# Substitutions in a nanobody designed against DNA polymerase III subunit epsilon

The target was the epsilon subunit of DNA polymerase III, the proofreading exonuclease of bacterial replication, from Alphaproteobacteria. The site combined one face of a helix, the loop following it and neighbouring beta strands.

Target sequence: MRRIALDTETTGLSPLNGHRIVEIGCVELDGNIPTGKEWHTYLNPERDVPEAAESVHGLSNNFLSDKPLFKDMSDELLLFLGNAELVIHNAKFDLGFLNHELKMINKPIIRMEKAIDTVILARKTIPGAAASLDALCKRFNIDLTKREKHGALLDAQLLAEVYLELTGGRQSSFQLAEEEKEKKRKSFKSNNIDLNKNNLEAKLNDQEIKEHEKLISKLKSAIWLK

Starting nanobody sequence: QWQLVESGGGLVQAGGSLRLSCTASGFTFRDHNTGWYRQTAGNEREWVAFIVTDGSTSYADSVEGRFTISRDNAKNTVYLQMNSLKPEDTAVYYCAALPQGPGESNPRLYWGQGTPVTVSS

The predicted pose of the binder on its target:
Amino acid sequence: MRRIALDTETTGLSPLNGHRIVEIGCVELDGNIPTGKEWHTYLNPERDVPEAAESVHGLSNNFLSDKPLFKDMSDELLLFLGNAELVIHNAKFDLGFLNHELKMINKPIIRMEKAIDTVILARKTIPGAAASLDALCKRFNIDLTKREKHGALLDAQLLAEVYLELTGGRQSSFQLAEEEKEKKRKSFKSNNIDLNKNNLEAKLNDQEIKEHEKLISKLKSAIWLK
Amino acid sequence: QWQLVESGGGLVQAGGSLRLSCTASGFTFRDHNTGWYRQTAGNEREWVAFIVTDGSTSYADSVEGRFTISRDNAKNTVYLQMNSLKPEDTAVYYCAALPQGPGESNPRLYWGQGTPVTVSS
């Protein structure tokens, strides 16, 4: 099954407040194994980058000013994504931004059902553990030495490694792989859409998720399934 | 090295049908997502349909139910069957793919030359 680990960097926390995407990174997976295919771009957000956002990702106004617009790269992005399931850490955040950008240019949005949220997966797989990308990388001995600033491609690559560990792909027992593959979790109408706060560090992310959840609930024209 | 060649365009009456073809050389459609796009004079190209490597398809709202994208891997060809054509479907139709060679950090979108379609009222 084709999957894509995806990460974005943005000018802020909510597209409803006029924030835009500045970087997208994608890593293709066959099941949970990287294929070696990647897709990446920087984007001119058509607005100033606040200092707080720059302190996180290191992308300045001057650097981004000559980068393509989202609309200029959207056809490549959507063609690369295809119908793949998306592996995203805190999926409502990144899909909220992607779908806002797509709607602004009258392109098909990406349905939330296409996303595997690795925060949710981590909380199910390792109850009680911290579920941030940094915490999961440390737990799985994934090298973080190059991550002084958030970069979308680096973070998508780290996320792909975390996803492999969460699904038990390297040295996992059969039991971990069985739990990850259980179709009931994806098609189960248990409706665990509500990102329950099992971790104190995740509470701030949960507020951001709630804001994005309101935006995403208005998006109805997801088209990628057939 | 890599080429996309569209064919099958032409003049047709409203309500009619056309089948467009896109043949690739230098890479295989089996391994790469493929799309059809169209462009009217003075406007940006717009997406029409995708077919992904697993055979799944997606369509723009304006063409869903009327157009069908398909792939023949043996002929290395992607098709766009266009039914119930309307004058607003008049455009140059382009095939596009996103092949990635070994060692490339990013694939680039490759376009065919386009095949013109005119739907008269």

All structures and outcomes here were computed rather than measured, and real binding may differ. Residues are numbered sequentially along each chain, not by an antibody scheme.

In the starting design, binder Leu98 and Leu109 of CDR3, Asn33 of CDR1, Phe50 of CDR2 and framework Tyr37 lay against the target helix between Asp75 and Phe80. Binder Pro107 rested on target Trp39, binder Asp31 and Gln100 met target Lys37, and binder Glu44 formed a salt bridge with target Lys71. Each subsequent design carried one substitution and was compared with the working design, the best one up to that point.

## CDR3 and CDR2 at the helix and strands

Leu109Ile changed a CDR3 leucine that lay against target Asp75 and Glu76. The modelled interface improved, and the substitution was carried forward. Isoleucine kept both contacts, reached target Leu79 and made a backbone hydrogen bond to Glu76. Binder Asn33 and Tyr37 also gained hydrogen bonds to the backbone of target Phe80 and Asp75, respectively. Moving the branch closer to the main chain, with no loss of size, may have seated the binder more closely on the helix.

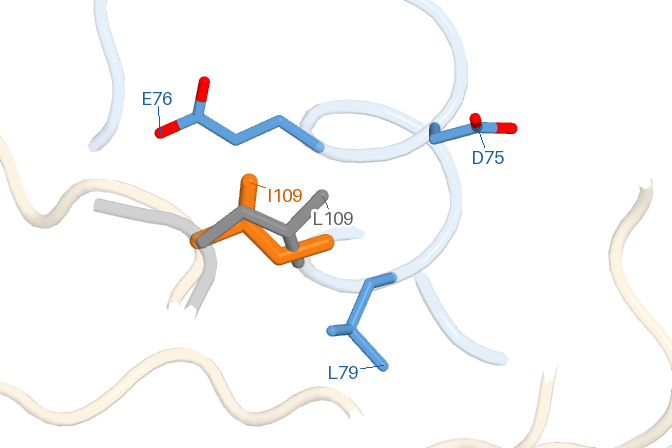
Leu109Ile beside target Asp75, Glu76 and Leu79, with the old side chain in gray, the new one in orange and target residues in blue. Only one of the repeated predictions is pictured each time, with dashes for its possible hydrogen bonds; the description keeps to bonds found in a majority of the models.

In CDR2, Asp54Tyr replaced an aspartate that only grazed target Arg2. It was predicted to be severely damaging and was dropped. The model could no longer place the binder reliably, so no new contacts could be assigned. Either the loss of a negative charge near the arginine or the bulk of the ring could have been responsible.

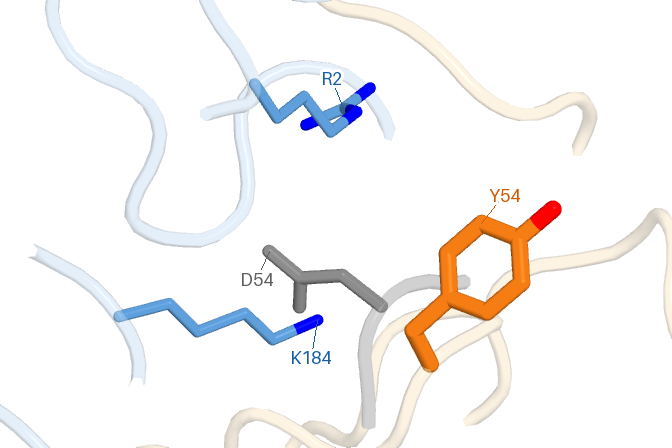
Asp54Tyr overlaid on the earlier pose, with target Arg2 and Lys184.

Asn106Tyr altered a CDR3 residue in marginal contact with target His40. By the model, this design was far less likely to bind, and the working design stood. No dependable binding arrangement emerged, perhaps because a large aromatic ring could not fit between the loop and the target strand.

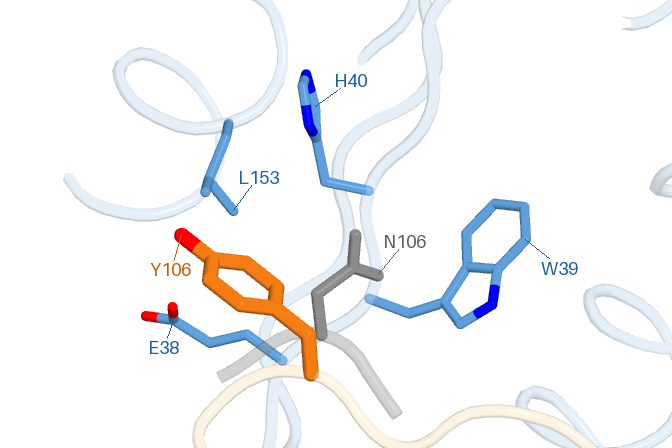
Asn106Tyr near target Glu38, Trp39 and His40.

## CDR1 and CDR3 around target Leu79

Asn33Trp replaced a CDR1 asparagine that lay on target Leu79 and hydrogen-bonded to the backbone of Leu79 and Phe80. The substitution was expected to hurt greatly, so asparagine stayed. The binder's position became uncertain. A compact amide suits the exposed backbone near a helix end, and tryptophan probably could not reproduce those bonds in the space available.

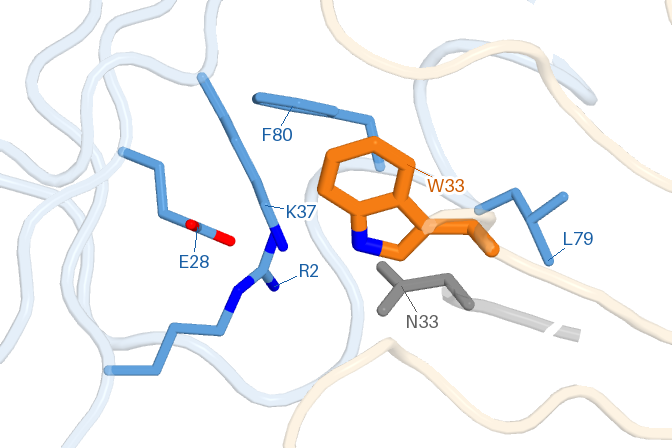
Asn33Trp among target Arg2, Glu28, Lys37, Leu79 and Phe80.

Nearby, Gly35Leu added a side chain where the binder had only brushed target Leu79. The modelled interface deteriorated sharply, and the design was set aside. The prediction gave no trustworthy placement. Although leucine is a natural partner for another leucine, the space above the glycine may have been needed to accommodate the target helix.

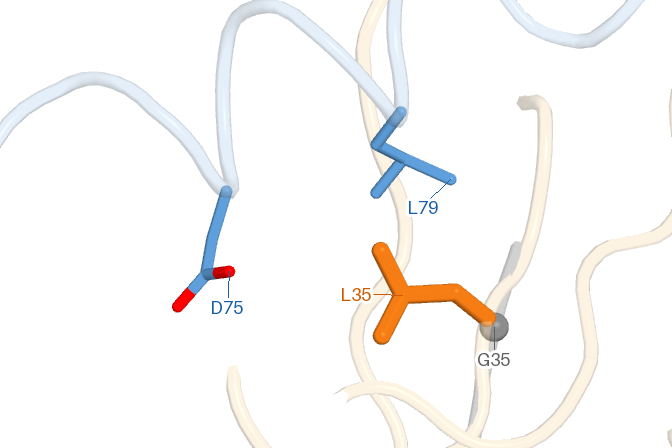
Gly35Leu overlaid on the earlier pose, with target Asp75 and Leu79.

Ile109Val shortened the CDR3 residue that contacted target Asp75, Glu76 and Leu79 and made a backbone hydrogen bond to Glu76. This was predicted to diminish binding greatly, and isoleucine was retained. The complex was too uncertain for contacts to be read. Valine shares isoleucine's beta branch but has one carbon fewer, which, taken with the leucine result, suggested that both reach and shape mattered here.

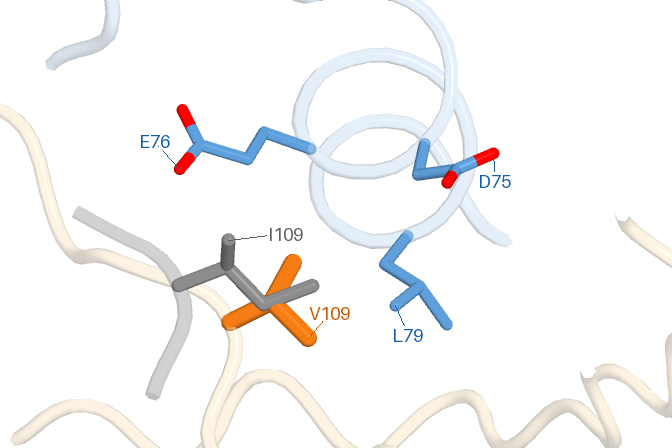
Ile109Val beside target Asp75, Glu76 and Leu79.

Gly35Ile placed a beta-branched side chain at the CDR1 glycine that lightly touched target Leu79. The design was less likely to bind, by the model, and was not kept. Isoleucine did pack against Leu79, but the binder shifted. Its Val52 reached target Gly82 and Asn83, and its Tyr37 exchanged a hydrogen bond to the backbone of target Asp75 for one to the side chain. Hydrogen bonds from binder Asp31 to target Lys37 and from binder Asn33 to target Phe80 were lost. As with leucine, added bulk seemed to interfere with the seating of CDR1.

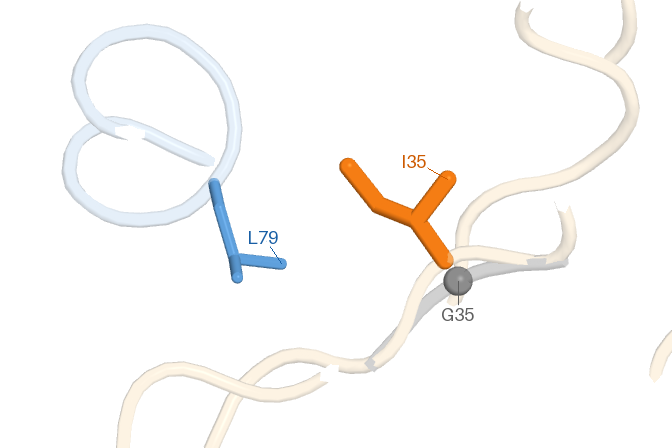
Gly35Ile at target Leu79, with the old binder overlaid on the new pose.

Leu98Ile reshaped a CDR3 side chain that sat against target Glu76, Leu79 and Phe80. It was predicted to be highly damaging, leaving the working design unchanged. The model found no convincing orientation for the binder. Because size and hydrophobicity were conserved, the likely cause was the position of the branch, which may have fitted this patch poorly or altered the base of the loop.

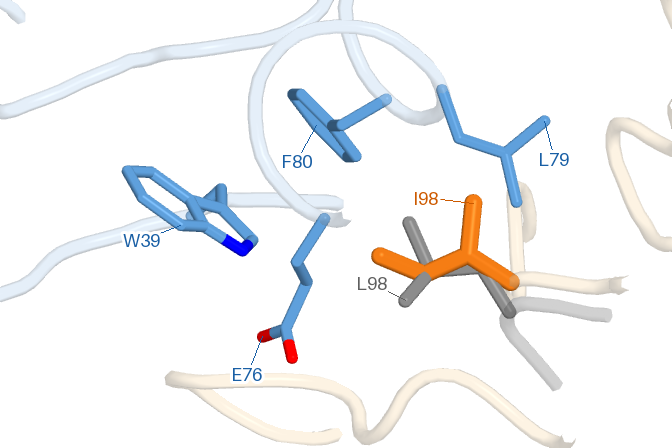
Leu98Ile with target Trp39, Glu76, Leu79 and Phe80.

## CDR3 near target Glu76 and His40

Arg108Glu reversed the charge of a binder residue at the fringe of target Met73 and Glu76. The reversal was expected to hurt badly and was rejected. No reliable complex was obtained. With target Asp75 and Glu76 making this face of the helix acidic, repulsion of the new carboxylate was a plausible cause.

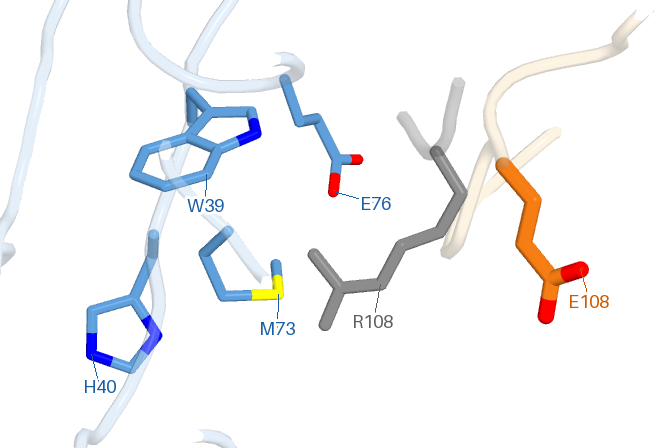
Arg108Glu overlaid on the earlier pose, with target Trp39, His40, Met73 and Glu76.

Asn106Ser shortened the CDR3 asparagine that made glancing contact with target His40. It was predicted to boost binding substantially and joined Leu109Ile in the working design. Serine formed a hydrogen bond to the His40 backbone. Binder Pro107 gained contact with target Phe80 and binder Trp111 with target Asp75, while binder Gln100 left target Lys37. The short hydroxyl side chain probably let the loop approach the strand and bond to it in a way that asparagine and tyrosine could not.

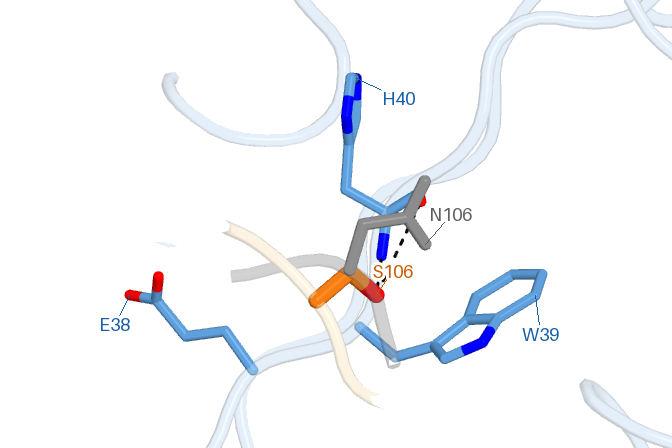
Asn106Ser beside target Glu38, Trp39 and His40, with the old binder overlaid on the new pose.

## CDR2 beside target Asn83

Ser58Asn enlarged a CDR2 residue that scarcely reached target Asn83. The modelled interface deteriorated markedly, and the substitution was discarded. Asparagine packed against Asn83 and the binder moved, bringing its Gln100 to target Lys37 and Glu38 and adding a main-chain hydrogen bond between its Ser105 and target His40. Binder Pro107, however, lost target Phe80. That hydrophobic contact may have been worth more than the gains, although the contacts alone did not explain so large a decline.

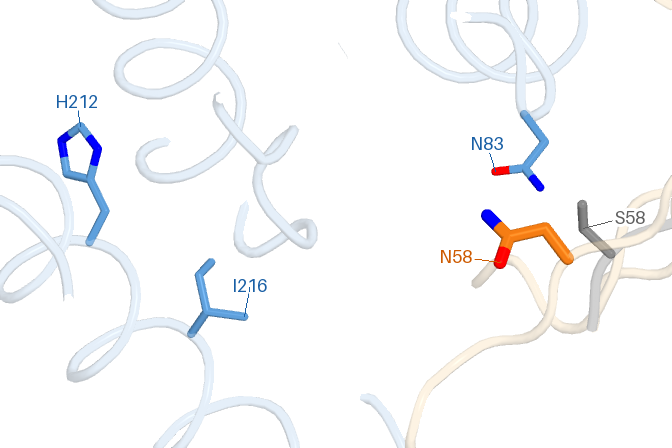
Ser58Asn with target Asn83, His212 and Ile216.

Ser56Asp introduced a charge at another CDR2 serine on the margin of target Asn83. By the model, binding became much less likely, so serine was kept. Aspartate made no closer contact, and binder Trp111 came away from target Asp75. An unpaired carboxylate might have been costly here, but these small changes gave no clear explanation.

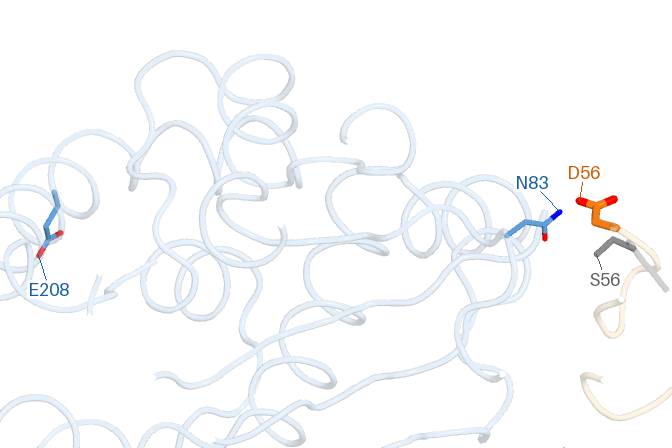
Ser56Asp with target Asn83 and Glu208.

Ser58Gly removed the binder side chain that had skimmed target Asn83. The change was predicted to be advantageous and was added to the working design. Glycine made no lasting contact of its own, but the binder shifted, and its Phe50 left target Leu78 and Leu79 and gained Asn83. Together with the asparagine result, this suggested that less bulk or more backbone freedom at position 58 helped CDR2 settle against the target loop.

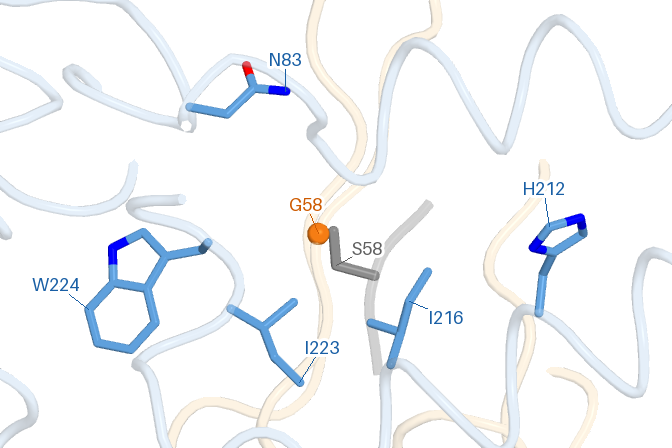
Ser58Gly with target Asn83, His212, Ile216, Ile223 and Trp224.

## The strand and loop flanking the helix

In CDR3, Ser106Pro replaced the serine that hydrogen-bonded to the backbone of target His40. It was predicted to diminish binding sharply and was not adopted. Proline touched a broader surface, spanning target Trp39, His40, Thr41 and Met73, but could not donate the hydrogen bond. In the shifted complex, binder Gln100 regained target Lys37, while binder Pro107 and Trp111 lost target Phe80 and Asp75, respectively. Across the residues tried here, a small hydrogen-bond donor appeared more useful than wider packing.

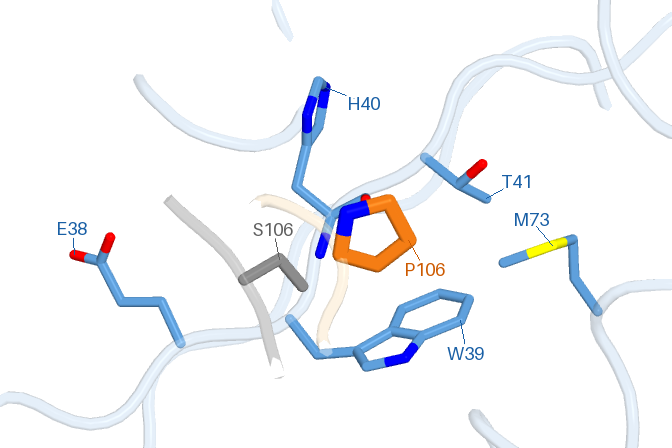
Ser106Pro with target Glu38, Trp39, His40, Thr41 and Met73.

Val52Tyr changed a CDR2 valine in slight contact with target Arg2, Gly82 and Asn83. The substitution was expected to hurt severely, and valine remained. The binder could not be positioned with any certainty, possibly because the much longer side chain crowded the target loop.

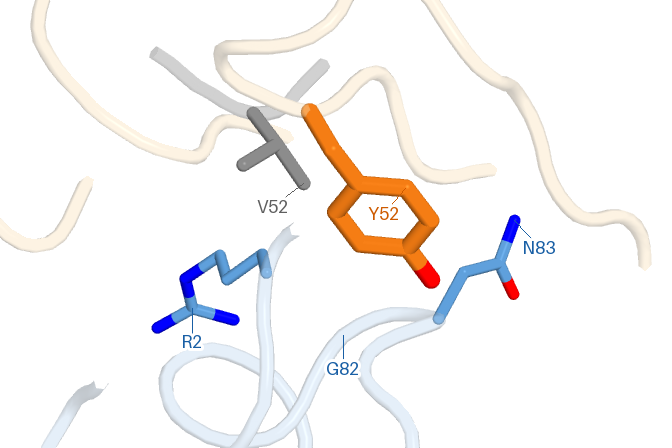
Val52Tyr near target Arg2, Gly82 and Asn83.

Phe50Met exchanged the CDR2 ring resting on target Gly82 and Asn83 for a flexible chain. The modelled interface deteriorated greatly, and phenylalanine was retained. Methionine contacted target Leu79 and Gly82 as the binder moved. New hydrogen bonds linked binder Thr57, Gln100 and Ser105 to target Asn83, Glu38 and His40, respectively, but binder Pro107 again lost target Phe80. The flat ring may have supported an orientation that also kept CDR3 well packed.

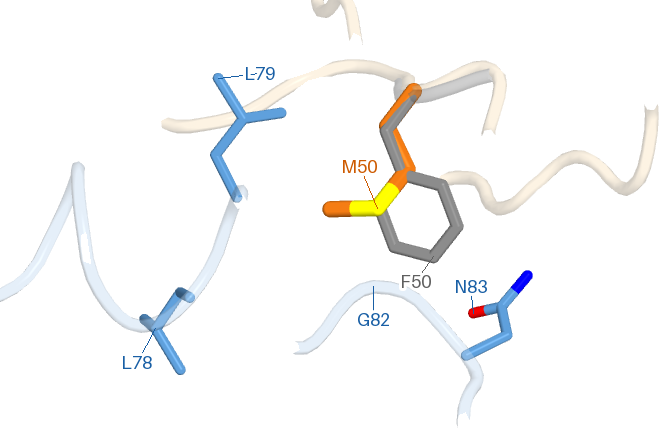
Phe50Met beside target Leu78, Leu79, Gly82 and Asn83, with the old binder overlaid on the new pose.

## The interface as a whole

The best design overall was Ser58Gly/Asn106Ser/Leu109Ile. Its interface was predicted with confidence, and by the model it was far more likely to bind than the starting design.

Final nanobody sequence: QWQLVESGGGLVQAGGSLRLSCTASGFTFRDHNTGWYRQTAGNEREWVAFIVTDGSTGYADSVEGRFTISRDNAKNTVYLQMNSLKPEDTAVYYCAALPQGPGESSPRIYWGQGTPVTVSS

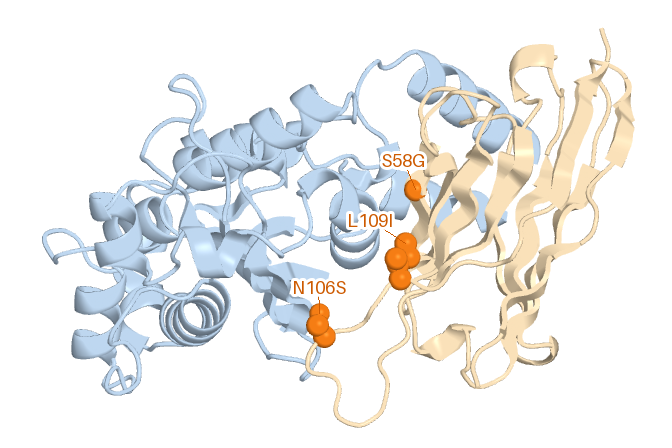
The final complex, with the target in pale blue, the binder in pale orange and side chains that differ from the start as orange spheres.

The predictions favored closely fitted hydrophobic side chains on the target helix: binder Leu98 against Glu76, Leu79 and Phe80, binder Ile109 against Asp75 and Glu76, and the binder's aromatic Tyr37 and Trp111 against Asp75. Binder Pro107 bridged target Trp39 and Phe80, and the ring of binder Phe50 covered target Gly82 and Asn83. Compact polar residues were preferred where target backbone was accessible, with binder Asn33 bonding to Leu79 and Phe80 and binder Ser106 to His40. Hydrogen bonds from binder Asp31 to target Lys37 and from binder Ser56 to target Asn83 completed the interface.

The predictions also favored glycine at binder positions 35 and 58. They disfavored large aromatic residues at 33, 52, 54 and 106, new negative charges at 56 and 108, and even conservative replacements of Leu98 or Ile109. Additional contacts were no guarantee of better predicted binding, particularly when they came with the loss of binder Pro107's packing against target Phe80.